Side-chain changes at the interface of a nanobody and a Paenibacillus pyrophosphatase

The starting design was a nanobody of 120 residues, modelled with all three of its complementarity-determining regions (CDRs) against a largely helical surface of a pyrophosphatase from Paenibacillus. All structures and outcomes described here were computed predictions, and none was verified by measurement.

The target sequence, possibly one domain of the enzyme, was: MKFNDVVERVEKVSSQYCRKFNIERDNDWFLLKIQEELGELVQCYLESAGKARSRGRSLEELKENFQNELVDLLCLTMAMARFNDLELEEAIQEKWLK

The starting nanobody sequence was: EVQLVESGGGLVQPGGSLTLSCAASGFTFSKYVMAWYRQAPGKKRELVAGIARDGGTYYDDSVKGRFTISRDNAKNSVYLQMNSLRAEDTAVYYCARSKSKYSVDIYDVWGQGTLVTVSS

Folding the sequences together gives this model.
């Protein structure tokens, strides 16, 4: 699956979710959700690194939770970019890959 | 052990009101979409109402304006306020947790159900 196809499908998931729950998507909503997901990622990291209170999770559960929080953060960023009509693949090539 | 436990069901007359409660444990409640489903005898289980992490809501057309879903993340609880009850609302009501944070159609944890009977 190509990068732009993933971005389109991810944006569609976000759109369907917000339509279902009558949530108005705007850049404020996206930024607040991205901030929320970043906080959850930090929390998962701190638990896995032994720097936060353990909640009785196994090592495999901790690794899966970390992966899931990274994915949530990434996909919200992709959805926001598509919502703003940004061409992420081209922007990444220009800014990072040249 | 992920658990959802419903309560508050009972017998009520048409036009009456009930509040259903669902207590969650064993997972980070605030991260999930929560929903109420119902199943009448001989019918398929159907979605009644849903509530997103940030409080956005969905209602089936048959209950819109009469039912209100709410959540209290500090108490790990989701509620269904049912007003203007009708005989057609008679069913077992189930609390459900979404499979993922942004899932709208897939629920992977269910409570045991609480019976609501509306009869004259």
């Amino acid at each position: 699956m190509k990068f732009n196809d993933v971005v389109e499908r991810v944006e569609k998931v976000s759109s369907q979710y917000c339509r279902k729950f009558n949530i108005e998507r705007d850049n404020d909503w996206f930024l607040l959700k991205i901030q929320e997901e970043l906080g959850e990622l930090v929390q998962c990291y701190l638990e896995s690194a032994g720097k936060a209170r353990s909640r009785g999770r196994s090592l495999e559960e901790l690794k899966e939770n970390f992966q899931n929080e990274l994915v949530d953060l990434l996909c919200l960023t992709m959805a926001m970019a598509r919502f703003n009509d940004l061409e992420l693949e081209e922007a990444i090539q220009e800014k990072w890959l040249k | 052990e992920v658990q959802l436990v419903e309560s508050g069901g009972g017998l009520v007359q048409p036009g009456g009101s009930l509040t259903l409660s669902c207590a969650a444990s064993g997972f980070t409640f605030s991260k999930y979409v929560m929903a109420w489903y119902r199943q009448a005898p001989g019918k398929k289980r159907e979605l009644v109402a849903g509530i997103a992490r940030d409080g956005g809501t969905y209602y089936d057309d048959s209950v819109k304006g009469r039912f209100t879903i709410s959540r209290d993340n500090a108490k790990n609880s989701v509620y269904l306020q049912m007003n203007s009850l009708r005989a057609e609302d008679t069913a077992v009501y189930y609390c459900a947790r979404s499979k993922s944070k942004y899932s709208v159609d897939i629920y992977d944890v269910w409570g045991q159900g609480t019976l609501v009977t509306v009869s004259s």

Residues were numbered sequentially along each chain, without an antibody numbering scheme. On one side of the site, the target's aromatic Tyr17 and Phe21 met binder residues Val33, Ala52 and Val104, while binder Tyr58 lay against target Lys20 and Phe21. On the other, the binder's Lys31, Arg53 and Lys101 formed salt bridges with an acidic patch comprising target Glu36, Glu37, Glu40, Glu69 and Asp72. Binder Tyr102 reached both regions. Each mutant was made from, and compared with, the best design so far, termed the template.

The first mutant combined Asp54Ile and Gly56Phe in CDR2 with Tyr102Val and Val104Asp in CDR3. In the model, these edits appeared to leave the nanobody far worse at binding. No reliable placement was found for it. In the template, Asp54 had hydrogen-bonded to target Trp29, and Tyr102 and Val104 had both covered target Tyr17. Removing a ring and setting a charge beside an aromatic surface were plausible causes, although no single edit could be blamed.

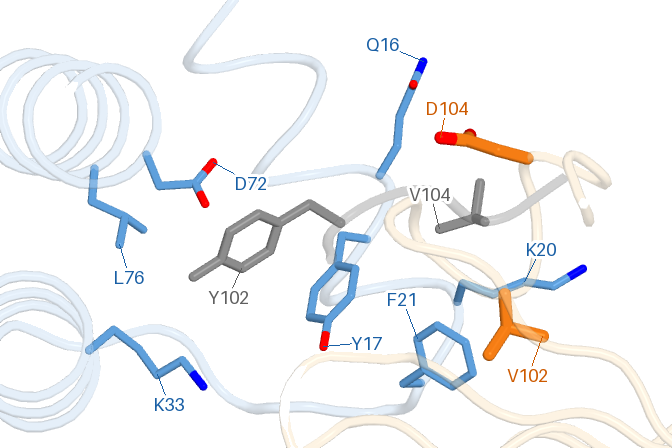
Tyr102Val and Val104Asp are laid onto the earlier design's pose, with old side chains in gray, new ones in orange and target residues, including Tyr17, Phe21 and Leu76, in blue. These views use one predicted model apiece and draw its polar contacts as dashes; the description keeps to bonds found in a majority of the models.

After the single CDR2 edit Ala52Met, predicted binding was worse than that of the template. Alanine had fitted against target Tyr17 and Phe21, whereas the mutant could not be positioned with confidence. There was probably too little room beside these rings for a long side chain.

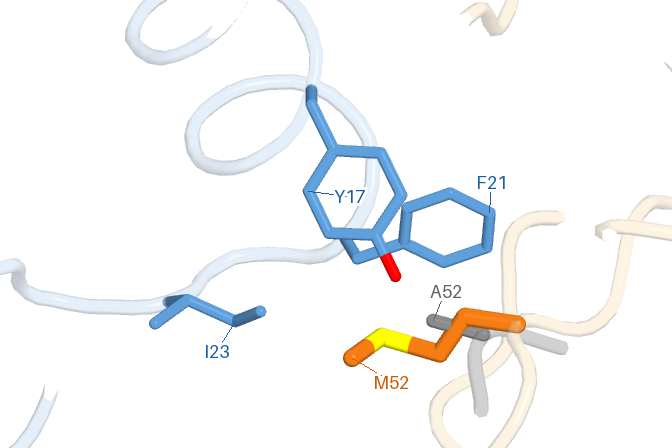
Ala52Met is shown with target Tyr17, Phe21 and Ile23.

For the mutant carrying Lys31Asn in CDR1 and Asp54Gly, Gly56Asn and Tyr58His in CDR2, the computed verdict was a roughly equivalent binder. Position 31 lost its salt bridge to target Glu69, and position 54 its hydrogen bond to target Trp29. However, Asn56 settled against target Phe21 and Ile23, and His58 kept the tyrosine's contacts, so gains may have offset losses. The template was retained.

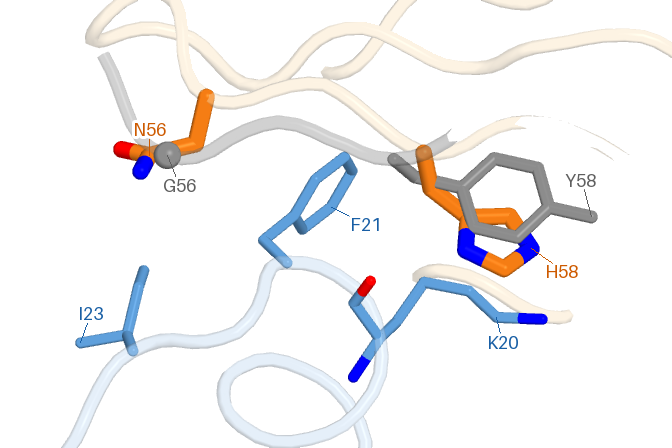
Tyr58His and Gly56Asn are shown with target Lys20, Phe21 and Ile23.

According to the structural model, Ala52Ser and Asp54Glu in CDR2, together with Ser103Met and Ile106Asp in CDR3, left binding essentially unaffected. Ser52 kept contact with target Phe21 but not Tyr17. The longer Glu54 hydrogen-bonded to target Tyr17 and paired with Lys33, yet also approached the like charge of Glu36. Met103 only grazed target Val13, and Asp106 found no steady partner. These edits were not adopted.

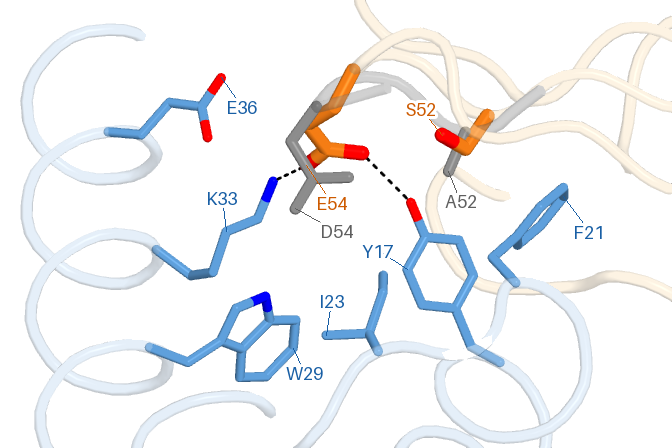
Asp54Glu and Ala52Ser are shown with target Tyr17, Phe21, Lys33 and Glu36.

When Tyr102Asp was modelled alone, the complex was greatly destabilized, and no dependable pose remained. The tyrosine had rested against target Tyr17 and Leu76 while hydrogen-bonding to Glu37. Aspartate presumably failed to fill that space and brought a negative charge toward an already acidic surface.

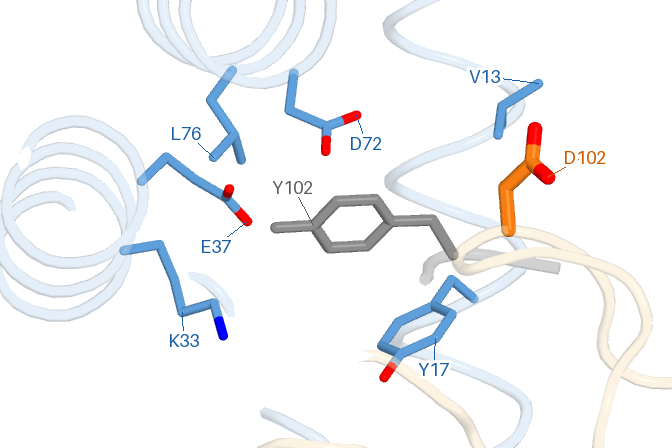
Tyr102Asp is shown with target Tyr17, Glu37, Asp72 and Leu76.

With Thr28Gln and Lys31Leu in CDR1, Tyr58Trp in CDR2 and Lys101His in CDR3, the target was predicted to be engaged less well than by the template. Leu31 still touched target Glu40 but could not pair with Glu69. His101 replaced the lysine's salt bridges with hydrogen bonds to target Glu37 and Asp72, and binder Arg53 lost its bridge to Glu40. Trp58 kept the existing contacts, while Gln28 hardly met the target. The loss of charge pairing may have outweighed a new hydrogen bond from the backbone of binder Gly26 to target Arg57.

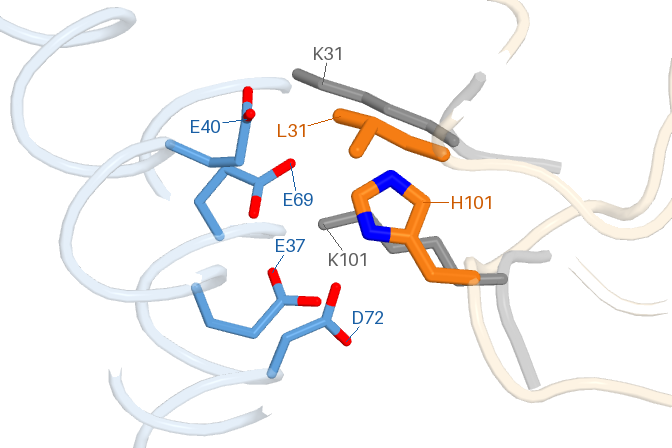
Lys101His and Lys31Leu are shown with target Glu37, Glu40, Glu69 and Asp72.

In the model, Ala52Ser on its own appeared to leave the nanobody better at binding, and this mutant became the template. The contacts did not explain the gain. Serine stayed against target Phe21 but gave up alanine's contact with Tyr17, and binder Asp54 now lay near the like-charged target Glu36. Taken with the methionine result, the outcome suggested that a small side chain suited this position and could be polar.

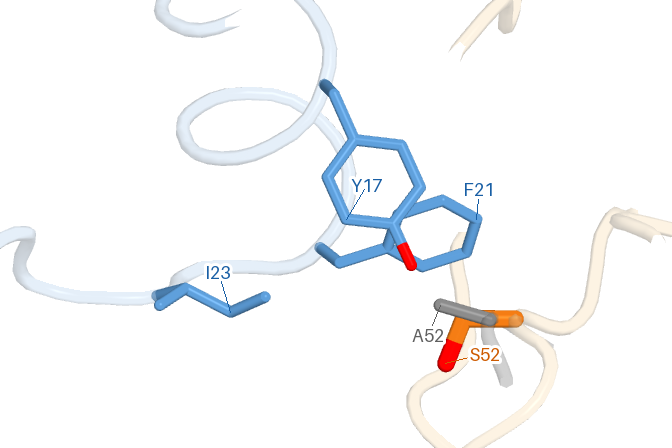
Ala52Ser is shown with target Tyr17, Phe21 and Ile23.

After the reversion Ser52Ala was combined with Arg53Lys in CDR2 and Tyr102Asp and Asp105Glu in CDR3, predicted binding was far worse than that of the template. The mutant had no trustworthy pose, so it was unclear whether lysine could preserve the bridges of Arg53 to target Glu36, Glu37 and Glu40. Tyr102Asp was the likeliest cause, having produced a large loss by itself.

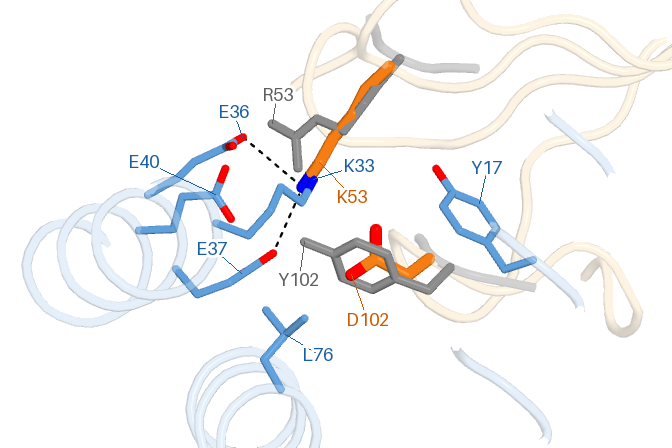
Arg53Lys and Tyr102Asp are shown with target Tyr17, Glu36, Glu37, Glu40 and Leu76.

For Ile51Pro, Ser52Glu, Arg53Thr and Tyr58Phe, all in CDR2, the computed verdict was a severely impaired binder. The model could not settle on a placement. Threonine removed the charge that had paired with the target's glutamates, Glu52 put a larger, charged group where serine had met target Phe21, and proline may have distorted the backbone. These possible causes could not be separated.

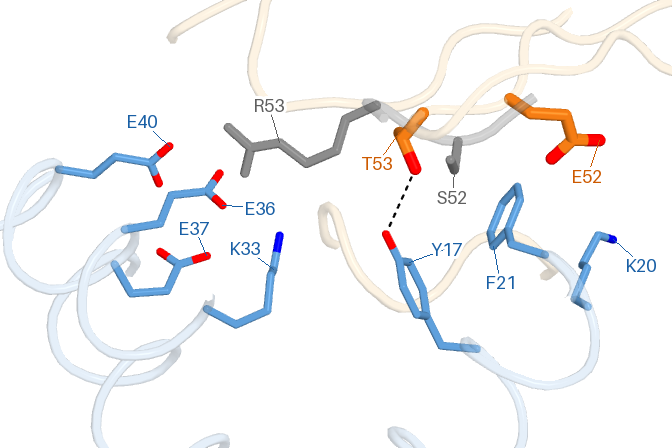
Arg53Thr and Ser52Glu are shown with target Tyr17, Phe21, Glu36, Glu37 and Glu40.

According to the structural model, Ile51Asp and Thr57Ser in CDR2, with Tyr102Met and Val104Ile in CDR3, decreased binding. Met102 lay against target Ser14 and Tyr17 but lacked the tyrosine's contact with Leu76 and hydrogen bond to Glu37. Ile104 kept most of valine's contacts, and the Ser57 backbone gained hydrogen bonds to target Phe21 and Asn22. Loss of the tyrosine probably contributed, although Asp51, which like isoleucine only brushed target Phe21, placed a charge at a position usually buried in nanobodies.

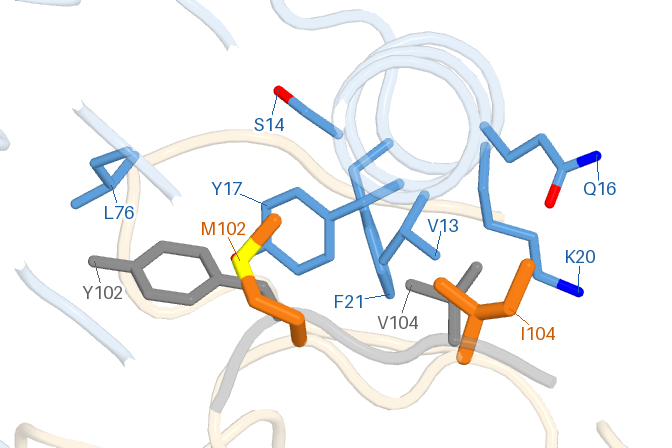
Tyr102Met and Val104Ile are shown with target Ser14, Tyr17, Lys20, Phe21 and Leu76.

With Ser52Ala and the CDR3 edits Lys101His, Val104Gly and Asp105Glu in place, the target was predicted to be engaged about as well as by the template, which was kept. His101 offered a hydrogen bond to target Asp72 in place of the lysine's salt bridges, and glycine gave up valine's nonpolar contacts. In apparent compensation, target Lys20 gained a hydrogen bond to the Gly104 backbone and a salt bridge to Glu105, while Ala52 again touched target Tyr17. A lysine at position 101 thus seemed dispensable.

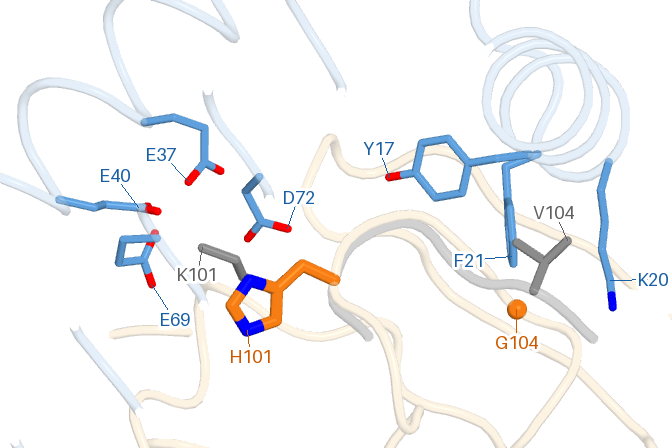
Lys101His and Val104Gly are shown with target Tyr17, Lys20, Glu37 and Asp72.

When Lys31Arg was modelled alone, the stability of the complex was essentially unaffected, and the template stood. Arginine kept the salt bridge to target Glu69, added another to Glu40 and hydrogen-bonded to Gln43. These extra contacts brought no evident benefit, perhaps because exposed polar groups are already well satisfied by water.

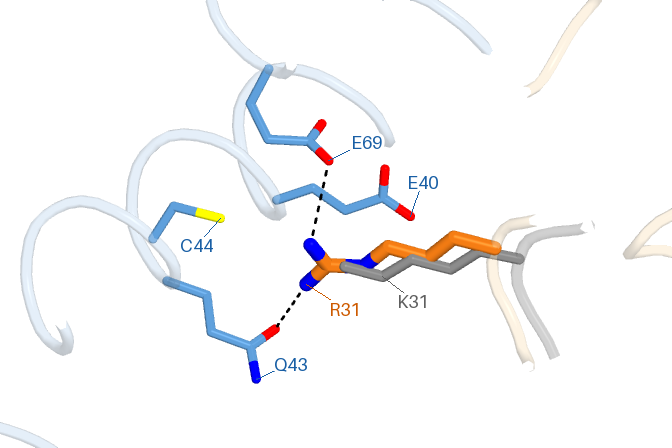
Lys31Arg is shown with target Glu40, Gln43 and Glu69.

In the model, the CDR2 edit Gly56Val appeared to leave the nanobody worse at binding. Valine pressed against target Phe21, which glycine had scarcely reached, so the contacts did not account for the loss. Since asparagine had been tolerated here among other edits, the loop may have been strained by a side chain branched so near the backbone.

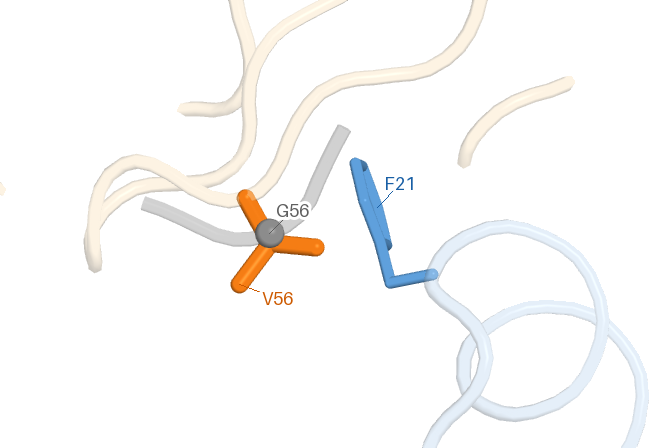
Gly56Val is shown with target Phe21.

After Lys31Arg and Val33Ile in CDR1, Asp54Asn in CDR2 and Lys101Ser in CDR3, predicted binding was better than that of the template, and all four edits were carried forward. Asp54 had paired with target Lys33 while lying close to Glu36, whereas the neutral Asn54 hydrogen-bonded to both. Ile33 presented a larger hydrophobic group to target Tyr17 and Phe21, and Arg31 bridged to Glu40 and Glu69. Ser101 surrendered the lysine's salt bridges, but binder Tyr102 gained contact with target Lys33 and Asp72, and binder Thr28 hydrogen-bonded to target Asn65. Relief of repulsion and closer packing were plausible reasons. Only Lys31Arg had been tested alone, and it had made no clear difference.

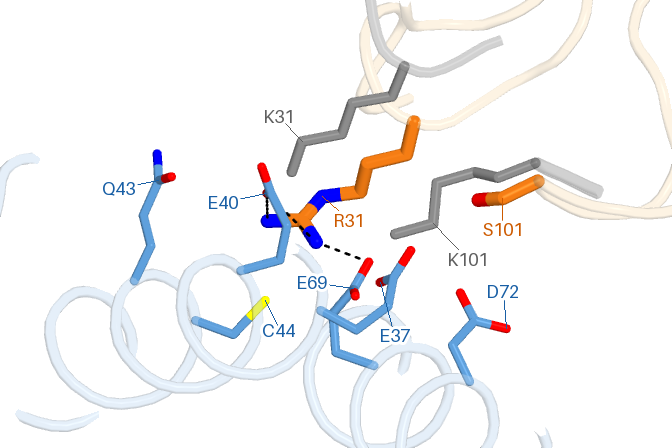
Lys101Ser and Lys31Arg are shown with target Glu37, Glu40, Glu69 and Asp72.

For Arg53His, Asn54Glu and Tyr58Ala in CDR2, with Ser100Gly in CDR3, the computed verdict was an improved binder, which became the template. His53 exchanged arginine's salt bridges for hydrogen bonds to target Tyr17 and Lys33, while binder Arg31 released its bridge to Glu40 and took over Glu36 and Glu37. Glu54 paired with target Lys33, hydrogen-bonded to Tyr17 and Trp29, and lay along Ile23. Binder Ser52 also gained a hydrogen bond to Tyr17. Ala58 still met target Lys20 and Phe21, and position 100 remained without a steady contact. The polar network around target Tyr17 and Lys33 may have supplied the gain, though no edit was isolated.

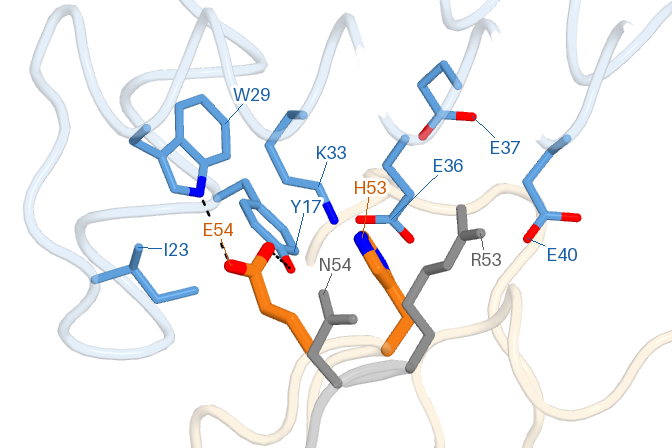
Asn54Glu and Arg53His are shown with target Tyr17, Ile23, Trp29, Lys33 and Glu36.

When Tyr102Asn was modelled on this template, the complex was greatly destabilized. Tyrosine had nestled among target Tyr17, Trp29, Lys33 and Leu76 and hydrogen-bonded to Glu37. Asparagine retained only the Tyr17 contact, and binder Arg31 lost its bridge to target Glu36. Because asparagine is neutral, the result suggested that losing the large ring was costly even without charge repulsion.

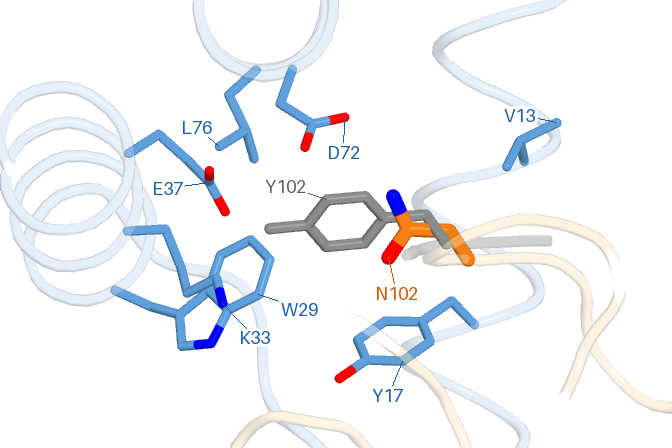
Tyr102Asn is shown with target Tyr17, Trp29, Lys33, Glu37 and Leu76.

With Phe27Arg in CDR1, Thr57Val and Ala58Leu in CDR2 and Tyr102Ile in CDR3, the target was predicted to be engaged far less well than by the template. No credible pose emerged. Isoleucine, though hydrophobic, lacked both the tyrosine's reach and a hydroxyl for target Glu37. Phe27 had made no steady target contact, but its replacement could have disturbed the fold of CDR1, so the cause remained uncertain.

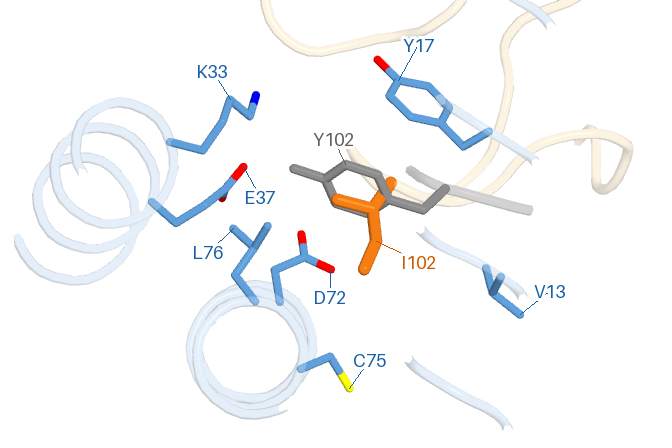
Tyr102Ile is shown with target Tyr17, Lys33, Glu37 and Leu76.

The best design overall therefore carried Lys31Arg, Val33Ile, Ala52Ser, Arg53His, Asp54Glu, Tyr58Ala, Ser100Gly and Lys101Ser relative to the start. It was predicted to bind far better than the starting design, and its interface was modelled with confidence.

Its sequence was: EVQLVESGGGLVQPGGSLTLSCAASGFTFSRYIMAWYRQAPGKKRELVAGISHEGGTAYDDSVKGRFTISRDNAKNSVYLQMNSLRAEDTAVYYCARSKGSYSVDIYDVWGQGTLVTVSS

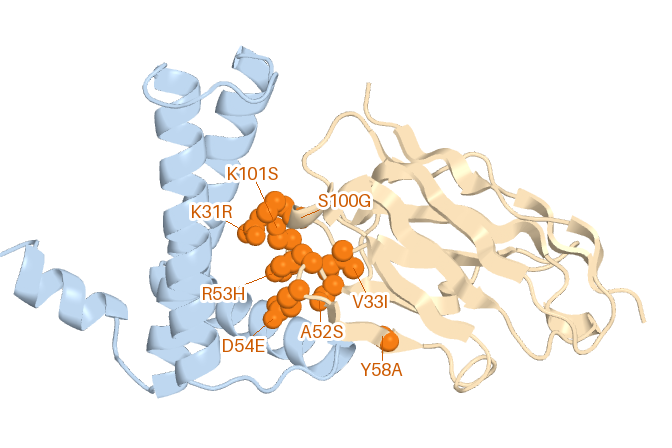
The whole final complex is shown with the target in pale blue, the binder in pale orange and the side chains that differ from the start as orange spheres.

Taken together, the predictions most clearly favored a tyrosine at binder position 102, with its ring among target Tyr17, Trp29, Lys33 and Leu76 and a hydrogen bond to Glu37. Every mutant that replaced it fared worse. Over target Tyr17, Lys20 and Phe21, they favored a small serine at position 52 and aliphatic residues at 33 and 104, although glycine at 104 was tolerated alongside other edits and position 58 did not need a ring. Within the combinations tested, they favored His53 and Glu54 as polar partners for target Tyr17 and Lys33, and a positive residue at 31 facing the acidic patch, with which the charges at 53 and 101 could be given up. An acidic residue at 105 could pair with target Lys20. The predictions argued against long side chains at 52, valine at 56 and, above all, small polar or acidic residues at 102.